The target was a DUF2564 domain-containing protein from Paenibacillus.

Target sequence: MSRYDSSLQSQNPISQAQNSVEKAHNAVKQAESHPSGQMIEQAEAAVEKAQRSIEQASLSHNQEPVQLAADMLAEDESSLHSLKPIEE

Starting nanobody (numbered sequentially along the chain): QVQLVESGGGLVQAGGSLRLSCAASGFSVSKPLNAWYRQAPGKQRELVAAIDRDGSLQYADFVKGRFTISRGNAKNTVYLQMNSLSVEDTAVYYCATVLFIYLSRIEKYWGQGTQVTVSS

Computed backbone of the complex, before any changes:
């Protein structure tokens, strides 16, 4: 039985959404640790990209992992919004 | 309240055309991903076409250039133009949208479906 299957890594929308959510989570954590306008903008962009990936994954039949990814992203989005006191 | 209402289905002879409409309320069709699905008796519901917020289009392989998804933002409606229909296209067609809602994250909404029947 082969231990390798490298043919699936770029075409699975659910995996792409999970990866984008992980990247968004990391960006939000970095913005929490080192708040700045640039770090917050980068985290916002990562959250938006993850939302688009979740939308694509939601076209799939299997909704359970899609909903889980969306739940995780929503928590990060809420944390990010709590960081946004910006002086003018 | 989010609502999707399909229309335009009916009986058509093979080789014919139909235009399905999905009138949306409670949100703007320009914002979310919108899609058409179909379900034939005894089969799983399957994706037919999708259009995202940037206007990027996706079609199932079985469409083979015969169908076109579009949206009319002024009429808040999503369309599916279906040409060169065959008996295999007989199904209930559903429109769907995916919305991010406050703190509840993501919800997928469905219309009631419109029957398309293709006779040979």
């Amino acid at each position: 039985m082969s231990r390798y299957d490298s043919s699936l890594q770029s075409q699975n929308p659910i995996s792409q959404a999970q990866n984008s959510v992980e990247k968004a989570h990391n960006a939000v954590k970095q913005a929490e640790s080192h708040p700045s306008g640039q770090m917050i903008e980068q985290a916002e962009a990562a959250v938006e990209k993850a939302q688009r990936s979740i939308e694509q994954a939601s076209l799939s039949h299997n909704q359970e992992p899609v909903q889980l990814a969306a739940d995780m992203l929503a928590e990060d989005e809420s944390s990010l919004h709590s960081l946004k006191p910006i002086e003018e | 309240q989010v609502q999707l209402v399909e229309s335009g289905g009916g009986l058509v002879q093979a080789g014919g055309s139909l235009r399905l409409s999905c009138a949306a309320s409670g949100f703007s069709v320009s914002k979310p991903l919108n899609a058409w699905y179909r379900q034939a008796p005894g089969k799983q519901r399957e994706l037919v076409a999708a259009i995202d917020r940037d206007g990027s289009l996706q079609y199932a392989d079985f469409v083979k250039g015969r169908f076109t998804i579009s949206r009319g933002n002024a009429k808040n409606t999503v369309y599916l133009q279906m040409n060169s229909l065959s008996v295999e296209d007989t199904a209930v067609y559903y429109c769907a949208t995916v919305l991010f809602i406050y703190l509840s994250r993501i919800e997928k909404y469905w219309g009631q479906g419109t029957q398309v029947t293709v006779s040979s």

Everything said here about structure and binding comes from computational prediction, not from measurement.

D54R, in CDR2 of the binder, was predicted to be neutral. The aspartate had formed a salt bridge with target R52, whereas the arginine found no lasting partner, and the neighbouring binder R53 lost its bridge to target E55. The contacts did not explain why these losses cost so little. The starting design remained the parent, the design on which the next variant was built.

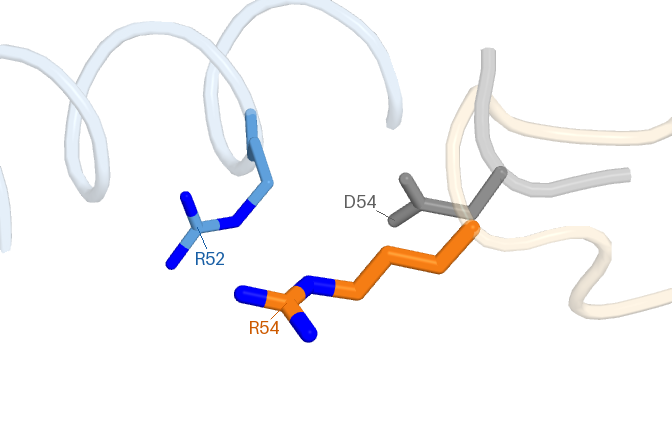
D54R beside target R52, with the old side chain in gray, the new one in orange and the target in blue. These views use one predicted model apiece and draw its polar contacts as dashes; the text goes by what most predictions agree on, which may be fewer bonds.

With P32N, in CDR1, predicted affinity increased. The proline had only grazed target E55, and the asparagine made no consistent contact. Elsewhere, binder R53 came to rest against target R52 and binder L103 against target S78, while binder L33 lost touch with target Q56. The benefit may have been indirect, since replacing a proline gives a loop's backbone more freedom. This variant became the parent.

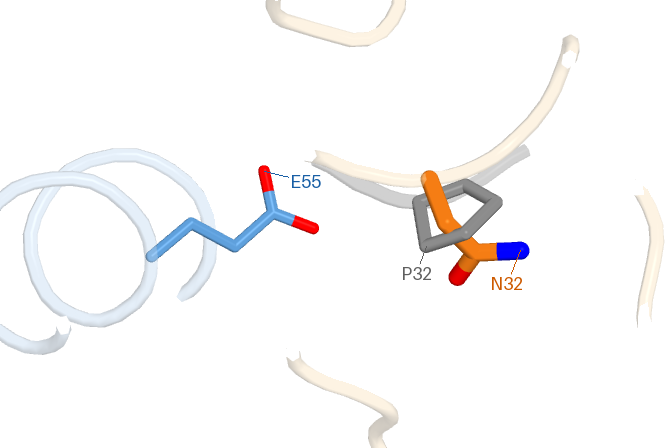
P32N shown with target E55.

L33E+I106R, in CDR1 and CDR3, was predicted to be severely damaging. In the parent, L33 lay against target E55 and L59, and I106 against target I54 and A70. The variant could not be placed reliably on the target, so its contacts were unknown. Both changes put a charge where a hydrophobic side chain had been packed, and the glutamate may also have been repelled by target E55. Their effects could not be separated, and neither was kept.

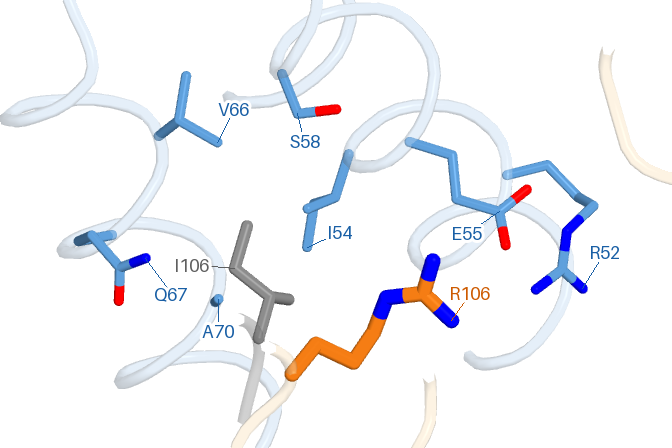
I106R, with the variant superimposed on the parent's pose, near target I54, S58, V66, Q67 and A70.

Predicted binding was stronger with F100R+I101P, both in CDR3. F100 had rested on Q51, I54 and E55 in a target helix. R100 still lay against target Q51, and now hydrogen bonded to it through both backbone and side chain. It also reached target A70, packing there and bonding to its backbone, and formed a salt bridge with target E77. Arginine plausibly suited this site because its long stem can pack while its charged tip donates hydrogen bonds.

Neither residue at binder position 101 made a persistent contact, although proline may have stiffened the loop. Among other shifts, binder D52 gained a hydrogen bond to target Q56, binder L33 regained its contact with that residue, and binder S104 lost a hydrogen bond to target Q51. This variant alone could not divide the credit between the changes, and both were carried forward.

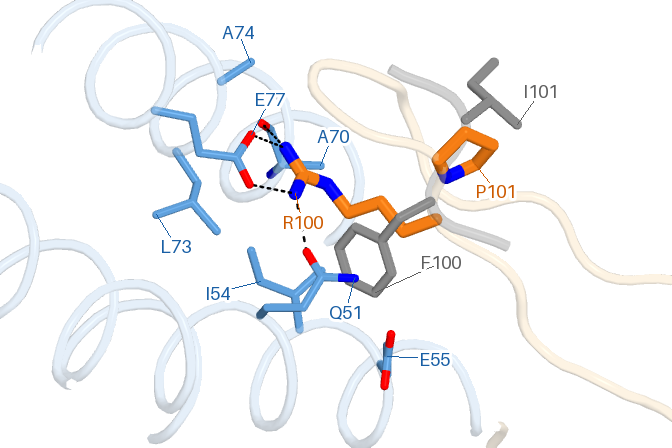
F100R+I101P among target Q51, I54, E55, A70 and E77.

L33N caused a large decrease in predicted affinity. The CDR1 leucine had nestled against target E55, Q56 and L59, and with asparagine no dependable binding arrangement emerged. Asparagine is close to leucine in size but polar, which suggested that the site needed a nonpolar surface against target L59 and the carbon stems of its neighbours. The parent kept L33.

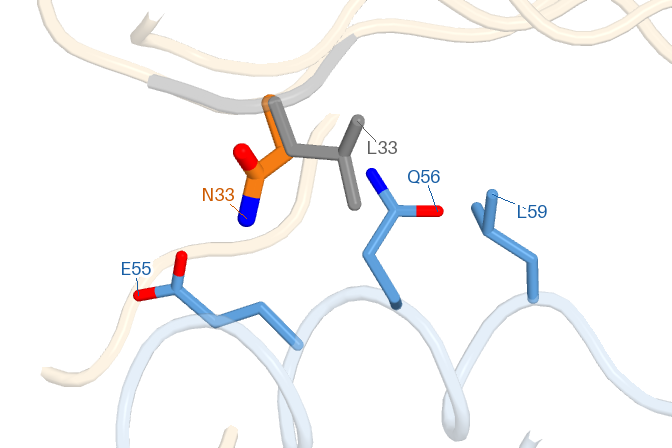
L33N overlaid on the parent's pose, with target E55, Q56 and L59.

R100T was predicted to be deleterious. The threonine touched target Q51 and E55 and hydrogen bonded to the latter, but it lacked the arginine's hydrogen bonds to target Q51 and A70 and its salt bridge with target E77. Further along CDR3, Y102 and L103 lost packing against target A74, E77 and S78, although binder S104 gained some against target L73 and A74. A short side chain apparently could not span the site from target Q51 to E77. The change was dropped.

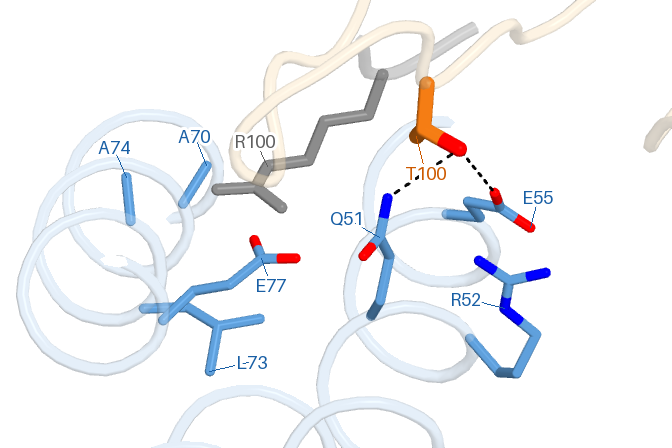
R100T with target Q51, E55, A70 and E77 around it.

The CDR3 change I106V was predicted to be beneficial. In the parent, the isoleucine contacted target I54, E55 and S58, and its backbone hydrogen bonded to target Q67. Valine, one carbon smaller, retained only the S58 contact and the backbone bond, while the adjacent binder R105 gained packing against target D71. The smaller residue may have let this stretch of the loop sit more comfortably, though the contacts gave no clear reason. V106 became part of the parent.

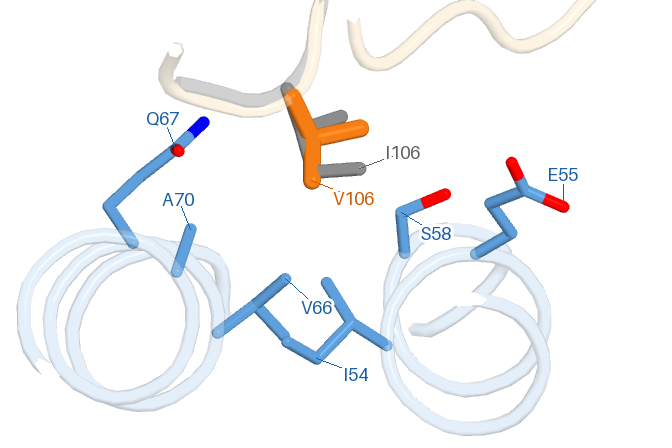
I106V next to target I54, E55, S58 and Q67.

Predicted binding was weaker after D52G, in CDR2. The binder's aspartate had hydrogen bonded to target Q56 while sitting close to the like charge of target E55. Glycine made no stable contact, and binder V98 replaced V106 against target S58. Any relief from charge repulsion seemed to be outweighed by losing the aspartate, perhaps through an effect on the loop's shape. D52 was retained.

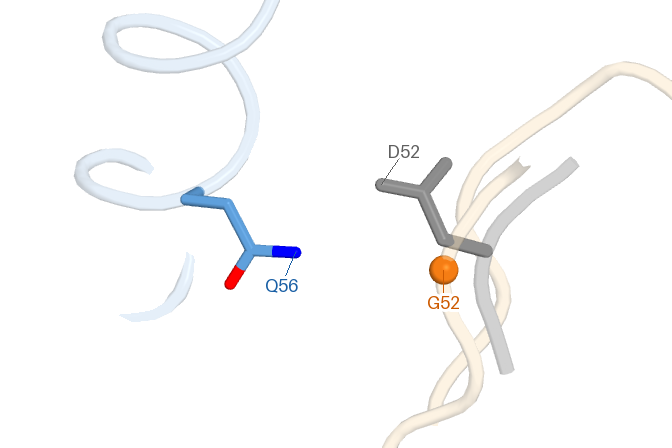
D52G opposite target Q56.

R100F+V106I, which restored two starting residues in CDR3, was predicted to be strongly deleterious. The phenylalanine lay across target Q51, I54, E55 and A70 without any of the arginine's polar bonds. The isoleucine kept the backbone bond to target Q67 and packed against target I54, V66, Q67 and A70, while binder D52 lost its hydrogen bond to target Q56. Broader nonpolar packing appeared to be a poor substitute for the polar network, but this variant did not show each change's share of the loss. The parent was unchanged.

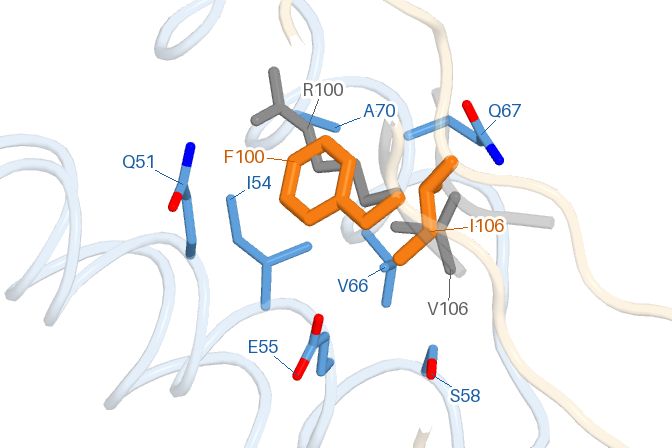
R100F+V106I against target Q51, I54, E55, S58, V66, Q67 and A70.

With R100F alone, predicted affinity decreased sharply. The ring contacted target Q51, I54, E55 and L73, but the hydrogen bonds to target Q51 and A70 and the bridge to target E77 were gone. Binder R105 also lost its salt bridge with target D71, and binder V106 its contact with target S58. Because P101 and V106 were still present, this variant isolated the arginine's importance and suggested that it had contributed to the gain from F100R+I101P. R100 stayed.

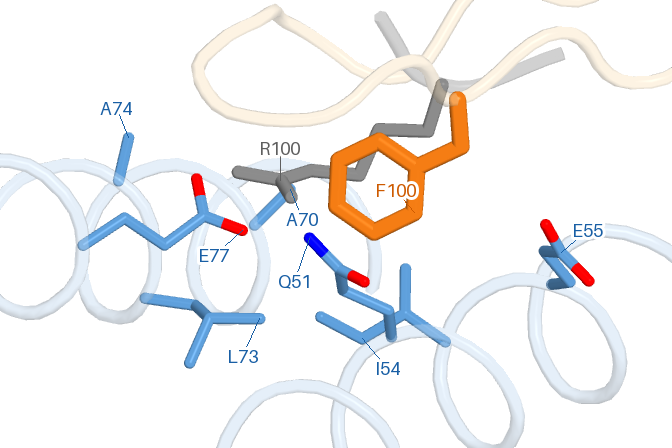
R100F shown with target Q51, I54, E55, L73 and E77.

D52E+L103W, in CDR2 and CDR3, made predicted binding much weaker. The longer glutamate merely brushed target Q56, where the aspartate had made a hydrogen bond. L103 had packed against target A74, E77 and S78. The tryptophan kept the packing and backbone bond at E77, added a bond to that residue's backbone and reached target H81, but left A74 and S78. Binder L33 and R53 also lost contact with target Q56 and R52, respectively. Either larger side chain could have disturbed the fit, and both changes were discarded.

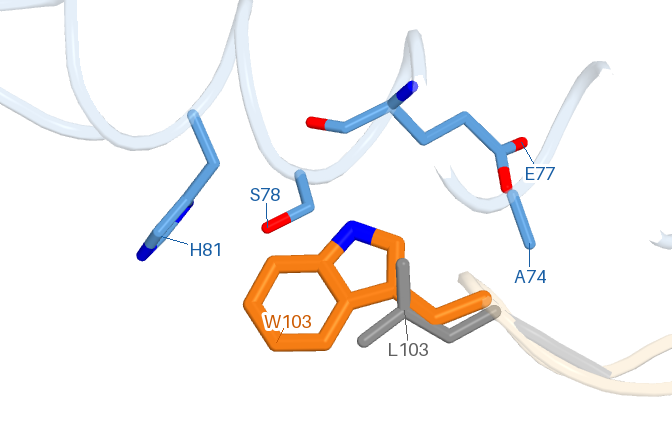
L103W alongside target A74, E77, S78 and H81.

D52Q was predicted to be highly damaging. Glutamine preserved the hydrogen bond to target Q56 and removed the like charge near target E55, which would ordinarily look favourable. However, binder L33 came away from target Q56, and binder V98 again replaced V106 against target S58. A hydrogen bond to Q56 was evidently not enough, and the aspartate's charge or exact geometry may have mattered. The change was not adopted.

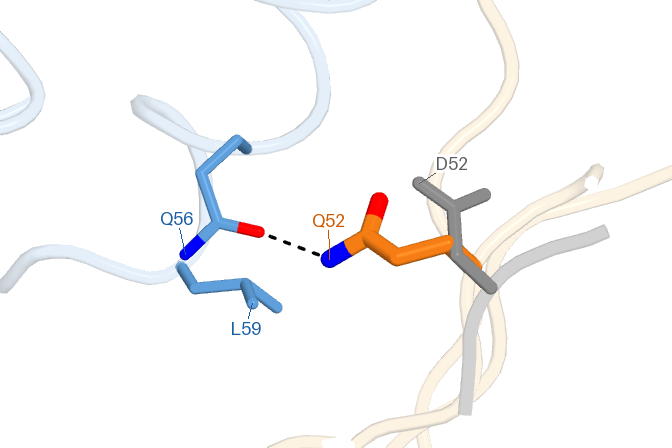
D52Q near target Q56 and L59.

Predicted affinity decreased with R100K. Lysine maintained the salt bridge with target E77, packed against target Q51, I54, E55 and A70, and bonded through its backbone to E55. It lacked the hydrogen bonds to target Q51 and the A70 backbone, and binder L103 lost contact with target A74. Positive charge therefore seemed to be only part of the requirement, as arginine's broad guanidinium group can engage more partners at once than lysine's amine. The parent kept its arginine.

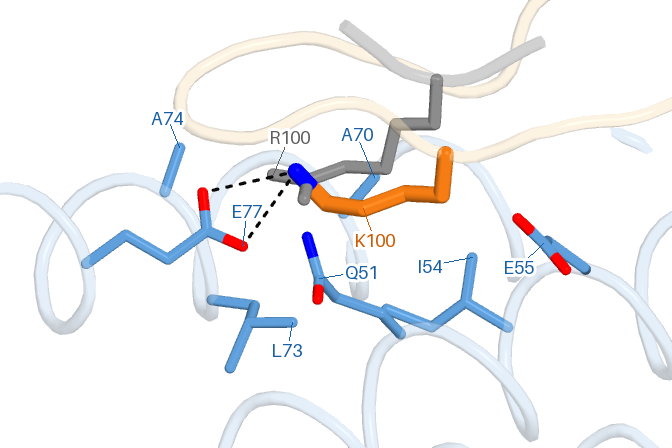
R100K among target Q51, I54, E55, A70 and E77.

For L33F, predicted binding was far weaker. The leucine had fitted against target E55, Q56 and L59, whereas the variant gave no trustworthy pose from which to read contacts. Phenylalanine is also hydrophobic, but it is bulkier and flat. Together with L33N, this suggested that the site was selective for shape as well as nonpolar character. L33 remained in place.

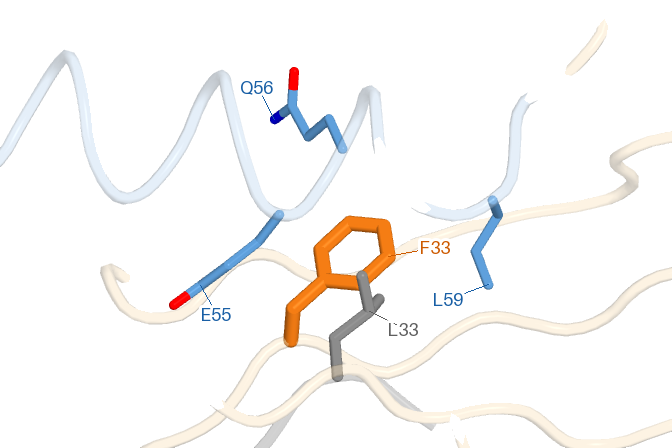
L33F superimposed on the parent's pose, beside target E55, Q56 and L59.

R100Y was predicted to be damaging. Much like phenylalanine, tyrosine rested on target Q51, I54, E55 and A70, and its hydroxyl replaced none of the arginine's polar bonds. Binder R105 gained a hydrogen bond to target Q67, but binder L103, R105 and V106 lost packing against target A74, D71 and S58, respectively. The result again pointed to a need for the arginine's links to target Q51, A70 and E77, and the change was set aside.

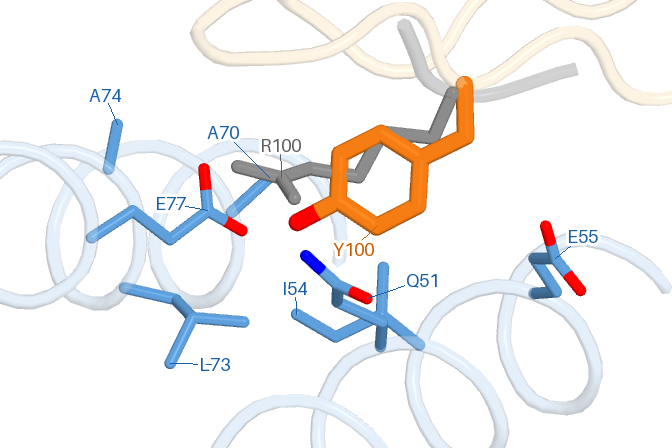
R100Y with target Q51, I54, E55, A70 and E77 nearby.

D52S produced a large drop in predicted affinity. Serine still hydrogen bonded to target Q56, but binder R53 stopped packing against target R52. In CDR3, R100 and L103 lost their backbone hydrogen bonds to target Q51 and E77, respectively. The aspartate may thus have helped set how the whole binder sat on the target, although the contacts did not explain why serine and glutamine fared worse than glycine. The parent was retained.

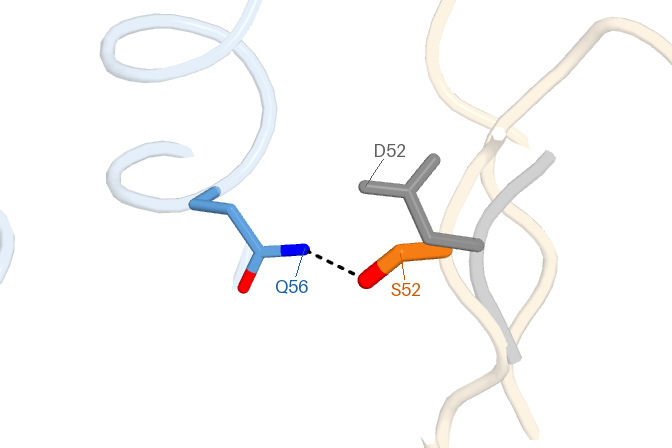
D52S facing target Q56.

The best design overall carried P32N+F100R+I101P+I106V, and its predicted binding was far stronger than that of the starting nanobody, with a confidently modelled interface.

Final sequence: QVQLVESGGGLVQAGGSLRLSCAASGFSVSKNLNAWYRQAPGKQRELVAAIDRDGSLQYADFVKGRFTISRGNAKNTVYLQMNSLSVEDTAVYYCATVLRPYLSRVEKYWGQGTQVTVSS

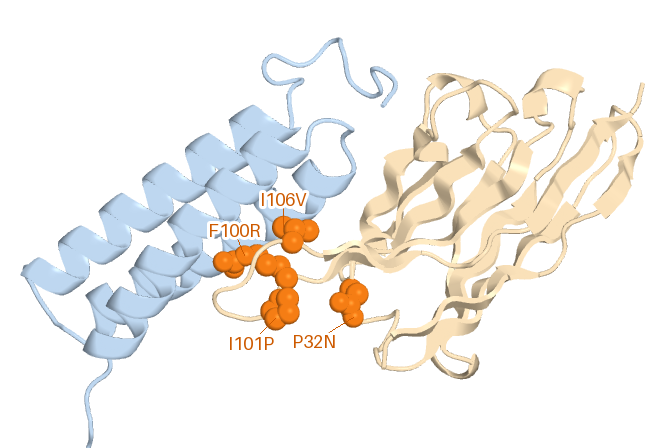
The whole final complex, with the target in pale blue, the binder in pale orange and the side chains of P32N+F100R+I101P+I106V as orange spheres.

Against this largely helical site, the predictions favoured a CDR3 with arginine at position 100, linking target Q51, the A70 backbone and E77. Lysine, threonine and tyrosine all fell short there, and phenylalanine did so by a wide margin. Valine was preferred to isoleucine at binder position 106, beside target S58 and Q67. Asparagine was preferred to proline at binder position 32 despite making no lasting contact, while P101 was never assessed on its own.

Around target E55, Q56 and L59, the predictions favoured a medium-sized aliphatic side chain, leucine, at binder position 33. They also favoured aspartate at binder position 52, even with a like charge nearby. The modelled interface further included binder Y37 and L47 at target L59, binder R53 bridging to target E55, and binder Q58 bonding to target Q56. In CDR3, V98 lay against target E55, Y102 and L103 covered the area around target E77, R105 bridged to target D71 and K108 bonded to the backbone of target S58. None of these supporting residues was tested individually.

The predictions argued against polar or bulky aromatic residues at binder position 33, against replacing binder D52 merely to relieve an apparent repulsion, and against trading the polar network of binder R100 for more hydrophobic packing.